Tuning a nanobody against Campylobacter phage tail protein X

The target is phage tail protein X from Campylobacter, or possibly one domain of it.

Target sequence: MKIYIAKDDESLDMICFKFYGSLDQSVYSEFLRENEHLLSKTKLKNGDEVNLPQIEIKTKTKAKYLWE

The binder is a nanobody of 116 residues, with three binding loops called CDR1, CDR2 and CDR3.

Starting sequence: EVQLQASGGGLVQAGGSLRLSCAASRSISSAAVAGWYRQAPGKQRELVASIFLGGSRRYPDSVKGRFAISRDNAENTVYLQMNSLKPEDTAVYYCNTQFDIDDSFWGQGTQVTVSS

The two are predicted to dock like this:
Amino acid sequence: MKIYIAKDDESLDMICFKFYGSLDQSVYSEFLRENEHLLSKTKLKNGDEVNLPQIEIKTKTKAKYLWE
Amino acid sequence: EVQLQASGGGLVQAGGSLRLSCAASRSISSAAVAGWYRQAPGKQRELVASIFLGGSRRYPDSVKGRFAISRDNAENTVYLQMNSLKPEDTAVYYCNTQFDIDDSFWGQGTQVTVSS
Repeated sequence: MKIYIAKDDESLDMICFKFYGSLDQSVYSEFLRENEHLLSKTKLKNGDEVNLPQIEIKTKTKAKYLWE
Repeated sequence: EVQLQASGGGLVQAGGSLRLSCAASRSISSAAVAGWYRQAPGKQRELVASIFLGGSRRYPDSVKGRFAISRDNAENTVYLQMNSLKPEDTAVYYCNTQFDIDDSFWGQGTQVTVSS
């Protein structure tokens, strides 16, 4: 499990997007599950340990906006 | 395809307030980040506010405490409340939504002019 040391005023949604490039429910839910110890914090403080699990991000077949 | 329409700009005296709106043509409730950017003539576009899906908001120091971003998912609209405006805030303001790192959309700009 990789660990990221948070800085002041960071938040889990920012960090999830920073490292995974997505806040899709499947990604964000798994990220939050591995960070339950931080869920009560609206803002993180310098030194908070954020778990960075390996999350399988399936490449969506991009049905580009060509399909209606 | 998401179309974004920015509005609410205009001419205002220093110290005044304006509220910008960015109306989306489709739901943006799942957008990971929505934001406002500005560009003055001869300068690069800069971020002035962002709001993440989880509700977190970010501002650069130049506007912190003066600008407030909000999102109304029922109206598919992102707002920027600008208070205590300064001539340095004069720029074209653009809104943006990002669904993931590769999938973002920009609105047309709205001019904000702050006279001294």

The starting site is a nonpolar patch formed by the target's Met14, Phe17 and Leu23, bordered by Ser11, Asp13 and Gly21. Numbering runs sequentially along each chain, without an antibody scheme. All structures and binding changes here are a computational model's predictions, not observations. Each trial makes one or more swaps in the parent sequence, the best design so far, and is compared with it.

What happens with p.Gly55Trp + p.Asp100Ser + p.Asp102Pro? In CDR2, the backbone of Gly55 hydrogen-bonds to the target's Asp13. In CDR3, Asp100 grazes the target's Phe17 and Gly21, while Asp102 has no lasting contact. Predicted affinity is lower, and the swaps are dropped. No reliable binding pose emerges. Tryptophan may crowd CDR2 or proline may constrain CDR3, but their effects cannot be separated.

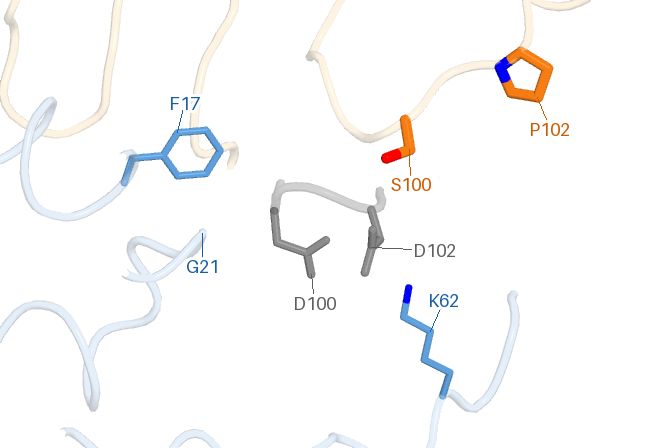
The swaps p.Asp100Ser + p.Asp102Pro on the parent's pose near Phe17, Gly21 and Lys62, with old side chains gray, new ones orange and target residues blue. Here and below, any dashes link polar atoms that lie close in one sampled model; some don't hold up in repeat predictions, and the text doesn't count them.

And p.Asp100Asn alone, which removes the charge from the side chain grazing the target's Phe17 and Gly21? Predicted affinity is about the same, so the parent sequence stays. The pose shifts, but asparagine only brushes those residues and the target's Thr59. Charge alone seems to matter little here.

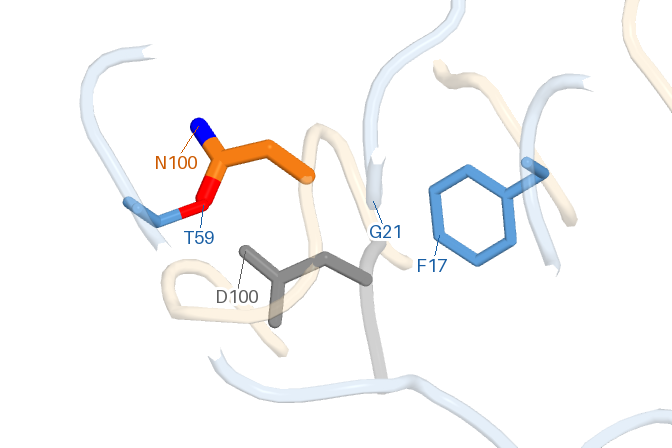
The swap p.Asp100Asn with target Phe17, Gly21 and Thr59.

What does p.Phe52Val do in CDR2, where the ring lies against the target's Asp13, Met14 and Phe17? It lowers predicted affinity and is discarded. The binder has no dependable pose, probably because valine is too short to cover that surface.

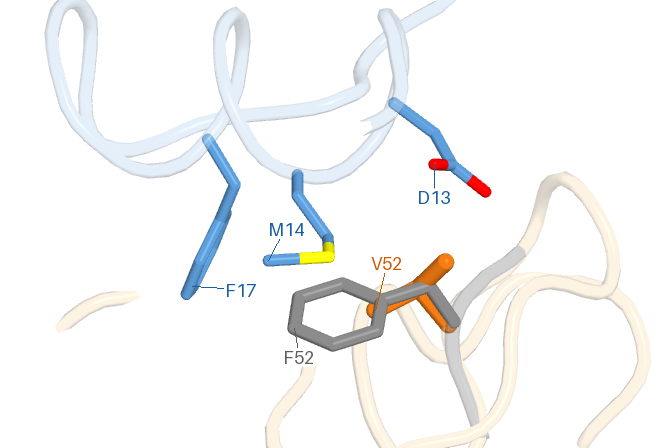
The swap p.Phe52Val on the parent's pose, with target Asp13, Met14 and Phe17.

How about p.Phe52Leu, putting a longer aliphatic side chain in place of the same ring? Predicted affinity is again lower, and Phe52 stays. This variant also lacks a trustworthy pose. Being hydrophobic is apparently not enough: methionine and phenylalanine both pack well against a flat aromatic face, which leucine lacks.

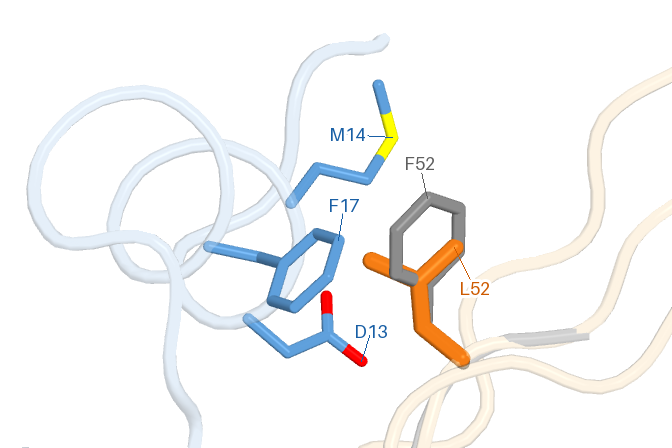
The swap p.Phe52Leu on the parent's pose, with target Asp13, Met14 and Phe17.

What follows from p.Ala32Tyr in CDR1, where a methyl group rests on the target's Phe17 and Leu23? The variant has lower predicted affinity and is set aside. Its placement is uncertain. Where alanine already reaches the target, there is probably no room for a ring.

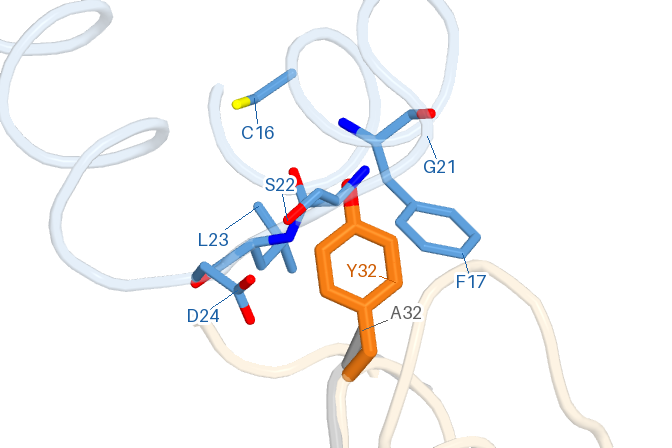
The swap p.Ala32Tyr on the parent's pose, among target Cys16, Phe17 and Gly21 through Asp24.

How does p.Phe52Tyr + p.Gly54Tyr + p.Asp100Tyr fare? Phe52 covers the target's Asp13, Met14 and Phe17, Gly54 bonds to Asp13 through its backbone, and Asp100 skims Phe17 and Gly21. Predicted affinity is much higher, and this becomes the parent sequence.

In a shifted pose, Tyr52 keeps the old ring's partners. Tyr54 lies against the target's Asp13, Leu23 and Tyr28 and hydrogen-bonds to the Leu23 backbone. Tyr100 packs against the target's Ser22 and Asp24 and hydrogen-bonds to Asp24. The binder's Ile101 settles onto Phe17 and Gly21, while Gly55 loses its bond to Asp13. Tyrosine's pairing of ring and hydroxyl plausibly suits this partly polar surface, though the trial cannot divide the credit.

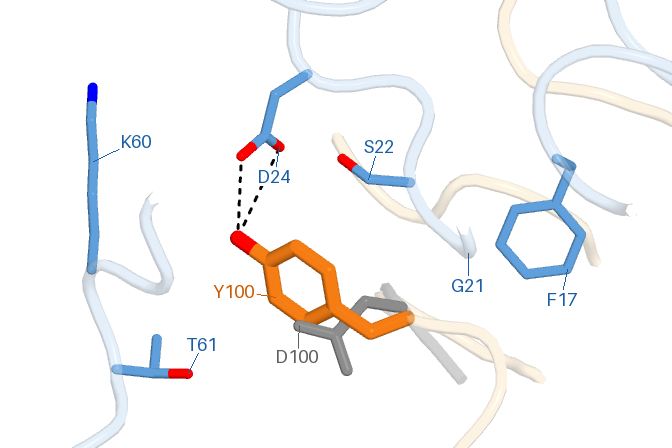
The swap p.Asp100Tyr with target Phe17, Gly21, Ser22, Asp24, Lys60 and Thr61.

What comes of p.Asp102Glu, lengthening a CDR3 acid that has no regular partner on the target? Predicted affinity is essentially unchanged, and Asp102 remains. Glutamate finds no lasting partner either, so the extra reach seems to add nothing.

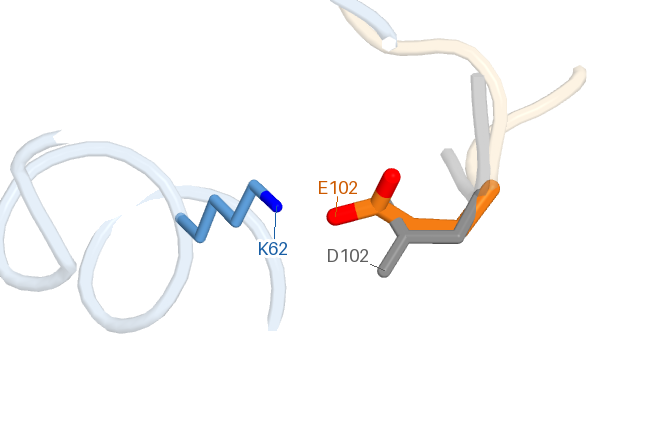
The swap p.Asp102Glu with target Lys62.

Next door, Asp103 also makes no consistent contact, so what does p.Asp103Leu do? Predicted affinity rises, and the swap joins the parent sequence. Leucine packs against Tyr65 and Leu66, in a helical stretch near the target's C-terminus. The binder's Ser30 now hydrogen-bonds to Tyr65, its Phe99 leans on that ring, and its Tyr100 reaches the target's Lys62. A nonpolar side chain probably gives this stretch a place to rest that a charged one did not.

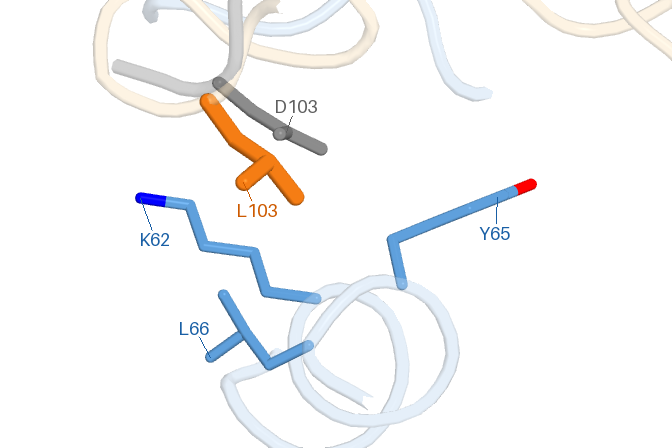
The swap p.Asp103Leu with target Lys62, Tyr65 and Leu66.

What about p.Arg57Thr, at a CDR2 residue that just brushes the target's Met14 and Lys43? Predicted affinity is far lower, so arginine stays. The pose moves, and threonine has no stable contact. Such faint contacts do not explain so large a loss. Arginine might support the loop's shape or complement the acidic residues at this end of the site.

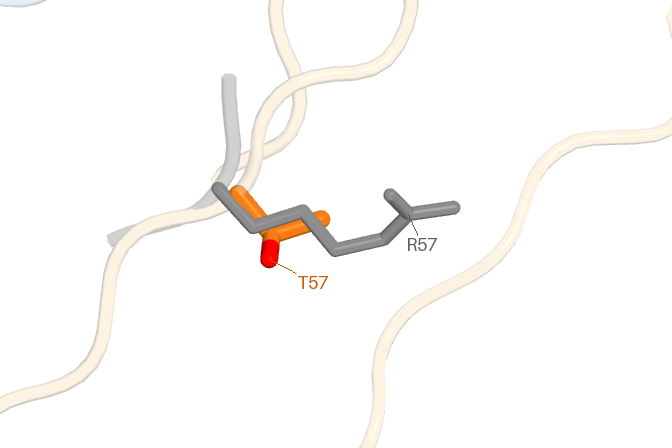
The swap p.Arg57Thr with the old binder laid onto the new pose, and no target residue close enough to draw.

How does p.Phe99Tyr play out, adding a hydroxyl to the CDR3 ring that leans on the target's Tyr65? Predicted affinity holds about level, and the swap is not adopted. Tyr99 packs in the same place and gains no hydrogen bond, suggesting that the ring makes the contact either way.

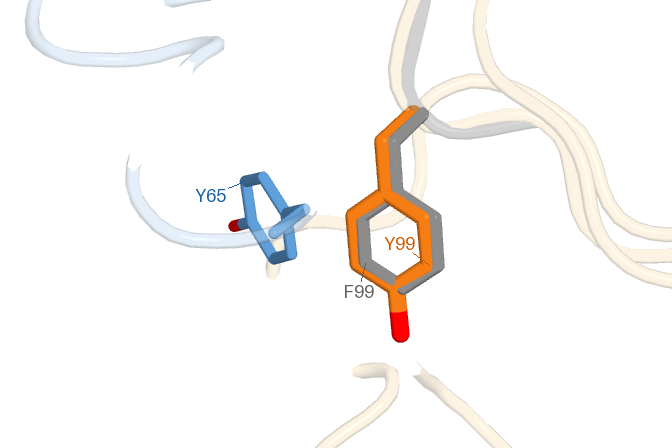
The swap p.Phe99Tyr with target Tyr65.

Ile101 in CDR3 touches the target's Phe17 and Gly21 and shares a backbone hydrogen bond with Gly21. What happens with p.Ile101Arg? There is no clear change in predicted affinity, and isoleucine is retained. Arginine keeps both Gly21 interactions and gives up Phe17, but hydrogen-bonds to the backbone of the target's Lys18 and Phe19. The binder's Arg58 also meets Met14. The new polar bonds may offset the lost packing.

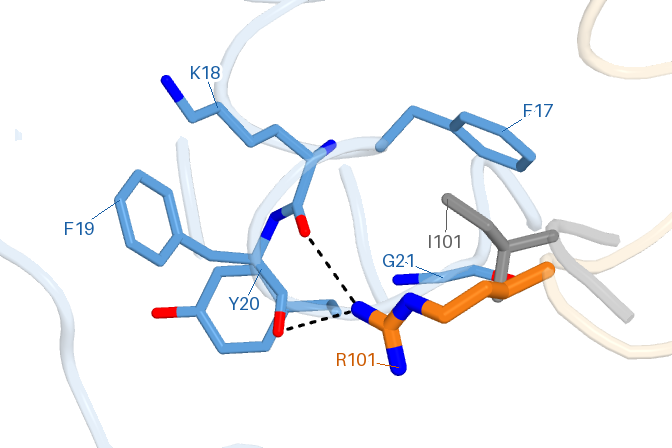
The swap p.Ile101Arg with target Phe17 through Gly21.

What is the effect of p.Val33Ala, trimming a CDR1 side chain that sits against the target's Phe17? Predicted affinity falls, and valine is kept. Alanine no longer reaches the ring dependably, which likely leaves a gap beside it. The binder's Arg58 gains contact with Met14, apparently without making up the difference.

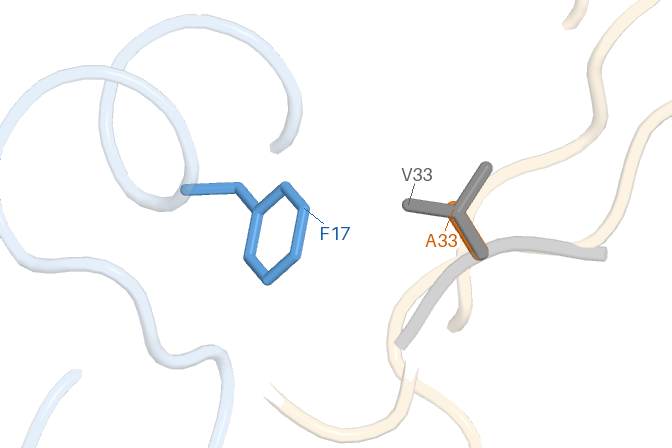
The swap p.Val33Ala with target Phe17.

Where does p.Tyr100Asp lead? In the parent sequence, Tyr100 spans the target's Ser22, Asp24, Thr61, Lys62 and Tyr65, with a hydrogen bond to Asp24. Predicted affinity drops sharply, so tyrosine stays. Aspartate merely grazes Phe17, Gly21 and Lys62. The binder's Ile101 loses Phe17, and its Asp102 loses a salt bridge it has by now formed with Lys62. This single swap shows that Tyr100 matters in its own right, probably by joining two parts of the target and steadying CDR3.

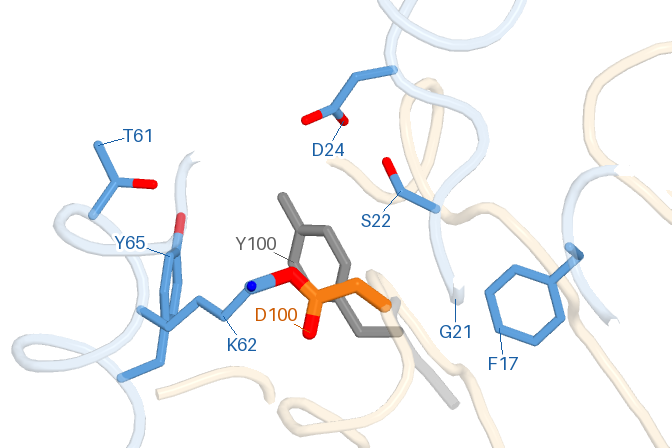
The swap p.Tyr100Asp with target Phe17, Gly21, Ser22, Asp24, Thr61, Lys62 and Tyr65.

And p.Phe105Leu, at the end of CDR3, where the ring lightly touches the target's Tyr65? The result is lower predicted affinity, and Phe105 remains. Leucine makes no lasting contact, and the binder's Tyr100 loses Tyr65 too, although Arg58 picks up Met14. The phenylalanine may help organize the aromatic cluster around Tyr65.

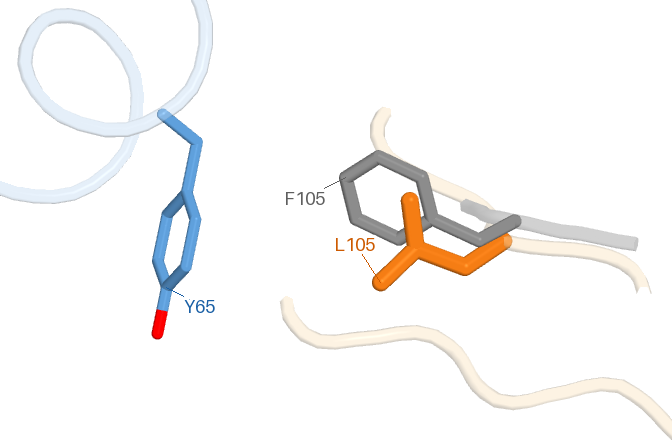
The swap p.Phe105Leu with target Tyr65.

What does p.Ile101Tyr bring, where isoleucine packs against the target's Phe17 and Gly21 and bonds to the Gly21 backbone? Predicted affinity is lower, and the parent sequence stands. Tyrosine preserves the Gly21 interactions, and the binder's Arg58 again touches Met14. Like arginine, tyrosine loses Phe17, but it adds no hydrogen bonds in exchange, which may be why the two fare differently.

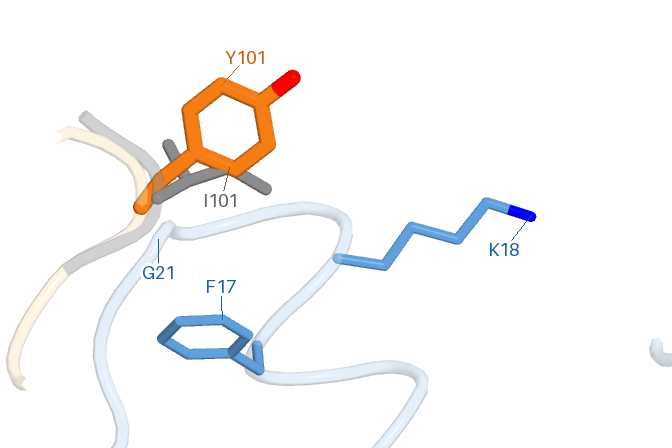
The swap p.Ile101Tyr with target Phe17, Lys18 and Gly21.

How about p.Ala32Ser + p.Leu53Trp + p.Asp102Gly? Ala32 rests on the target's Phe17 and Leu23, Leu53 in CDR2 also meets Leu23, and Asp102 pairs with Lys62. Predicted affinity is much lower, and none of the swaps is kept. No convincing pose is found. A hydroxyl on a nonpolar patch, crowding at Leu23 and removal of the salt bridge could each contribute.

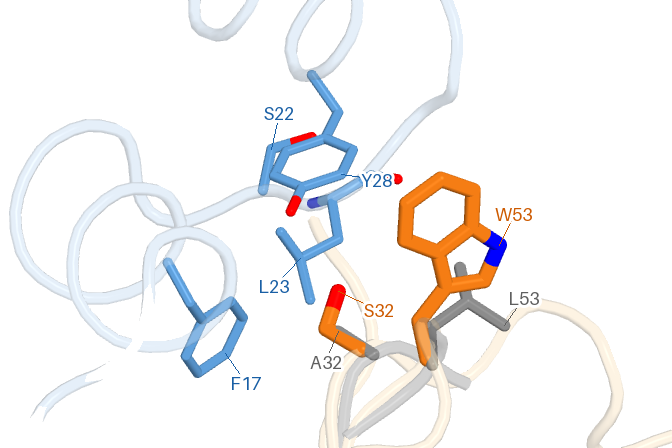
The swaps p.Ala32Ser + p.Leu53Trp on the parent's pose, with target Phe17, Ser22, Leu23 and Tyr28.

Ser56 in CDR2 hydrogen-bonds to the target's Ser11 and Asp13 through its side chain, and to Asp13 through its backbone. What does p.Ser56Gly do? Predicted affinity is higher, making this the new parent sequence. The side-chain bonds go, but the backbone bond survives, and the backbones of the binder's Tyr54 and Gly55 now bond to Asp13 as well. Its Arg58 gains a salt bridge with the target's Glu10. Glycine's flexibility probably lets the loop curl around the Asp13 carboxylate.

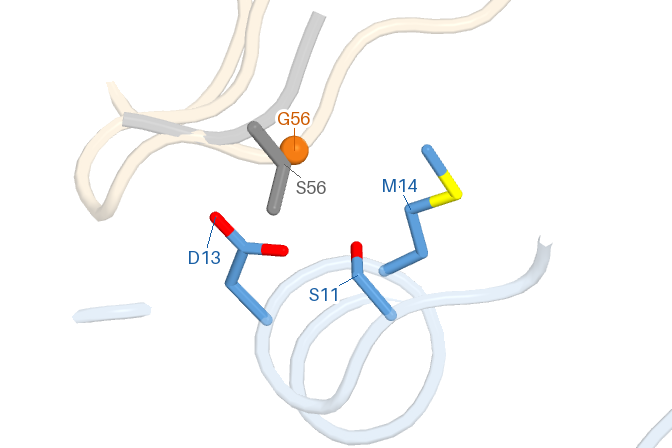
The swap p.Ser56Gly with target Ser11, Asp13 and Met14.

In this setting, what comes of p.Tyr52Val, replacing the ring that covers the target's Asp13, Met14 and Phe17? The fall in predicted affinity is large, and Tyr52 stays. The binder cannot be placed with any certainty. As with the earlier valine and leucine, the likely cause is loss of the aromatic face, for which contacts elsewhere do not compensate.

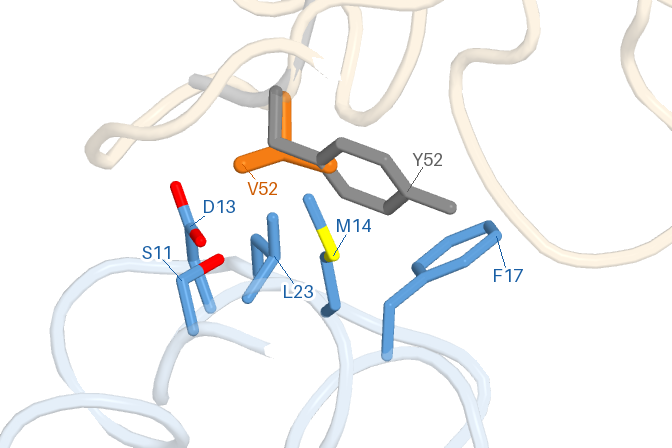
The swap p.Tyr52Val on the parent's pose, with target Ser11, Asp13, Met14, Phe17 and Leu23.

What about p.Gly55Pro, where the glycine backbone bonds to the target's Asp13? Predicted affinity is far lower, and glycine is retained. No reliable pose results. Proline has no backbone NH to offer a carboxylate, and its ring restricts the chain, so it probably disrupts both the bond and the turn.

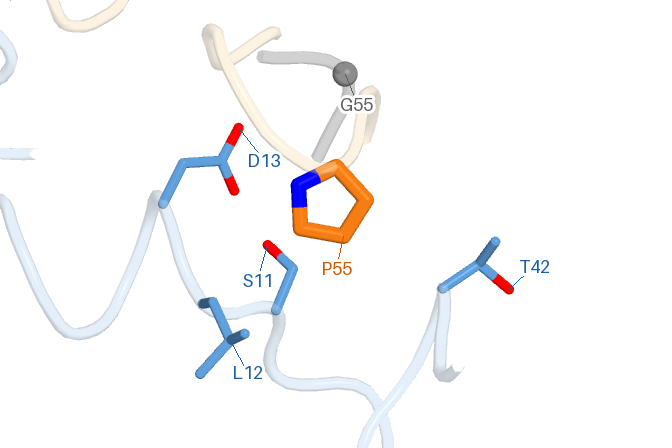
The swap p.Gly55Pro on the parent's pose, with target Ser11, Leu12, Asp13 and Thr42.

The best design overall carries p.Phe52Tyr + p.Gly54Tyr + p.Ser56Gly + p.Asp100Tyr + p.Asp103Leu. Its predicted affinity is much higher than that of the starting nanobody, and its interface is modelled with confidence.

Final sequence: EVQLQASGGGLVQAGGSLRLSCAASRSISSAAVAGWYRQAPGKQRELVASIYLYGGRRYPDSVKGRFAISRDNAENTVYLQMNSLKPEDTAVYYCNTQFYIDLSFWGQGTQVTVSS

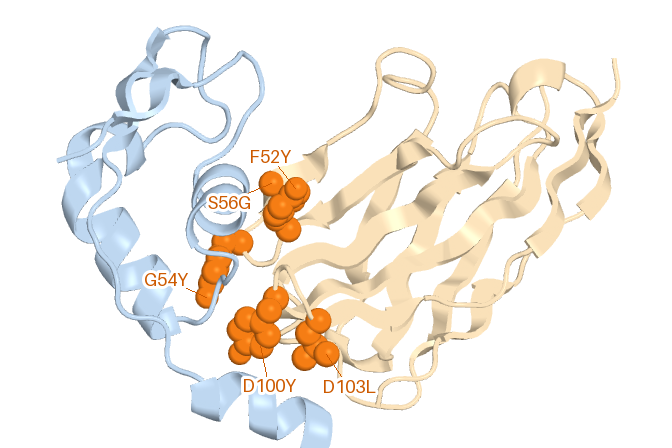
The whole final complex, with the target pale blue, the binder pale orange and side chains that differ from the start as orange spheres.

What, then, does this target want from a binder? Around its Met14, Phe17 and Leu23, the predictions favor an aromatic ring at binder position 52, flanked by the closely fitting nonpolar Ala32, Val33 and Leu53. At its Asp13, they favor backbone hydrogen bonds from binder positions 54 to 56, with glycine at 55 and 56. The binder's Tyr54 adds contacts with Leu23 and Tyr28, though it is never tested alone, and its Arg58 pairs with Glu10.

In CDR3, the predictions favor tyrosine at 100, bridging the target's Asp24 and Lys62, with leucine at 103, either phenylalanine or tyrosine at 99, and phenylalanine at 105 around the target's Tyr65. Position 101 bonds through its backbone to the target's Gly21 and accepts isoleucine or arginine, while Asp102 pairs with the target's Lys62.

The predictions argue against aliphatic side chains at binder position 52, bulk at 32, alanine at 33, proline at 55, aspartate at 100 or 103, and tyrosine at 101. They also favor keeping Arg57 and Phe105, whose light contacts understate the predicted cost of replacing them.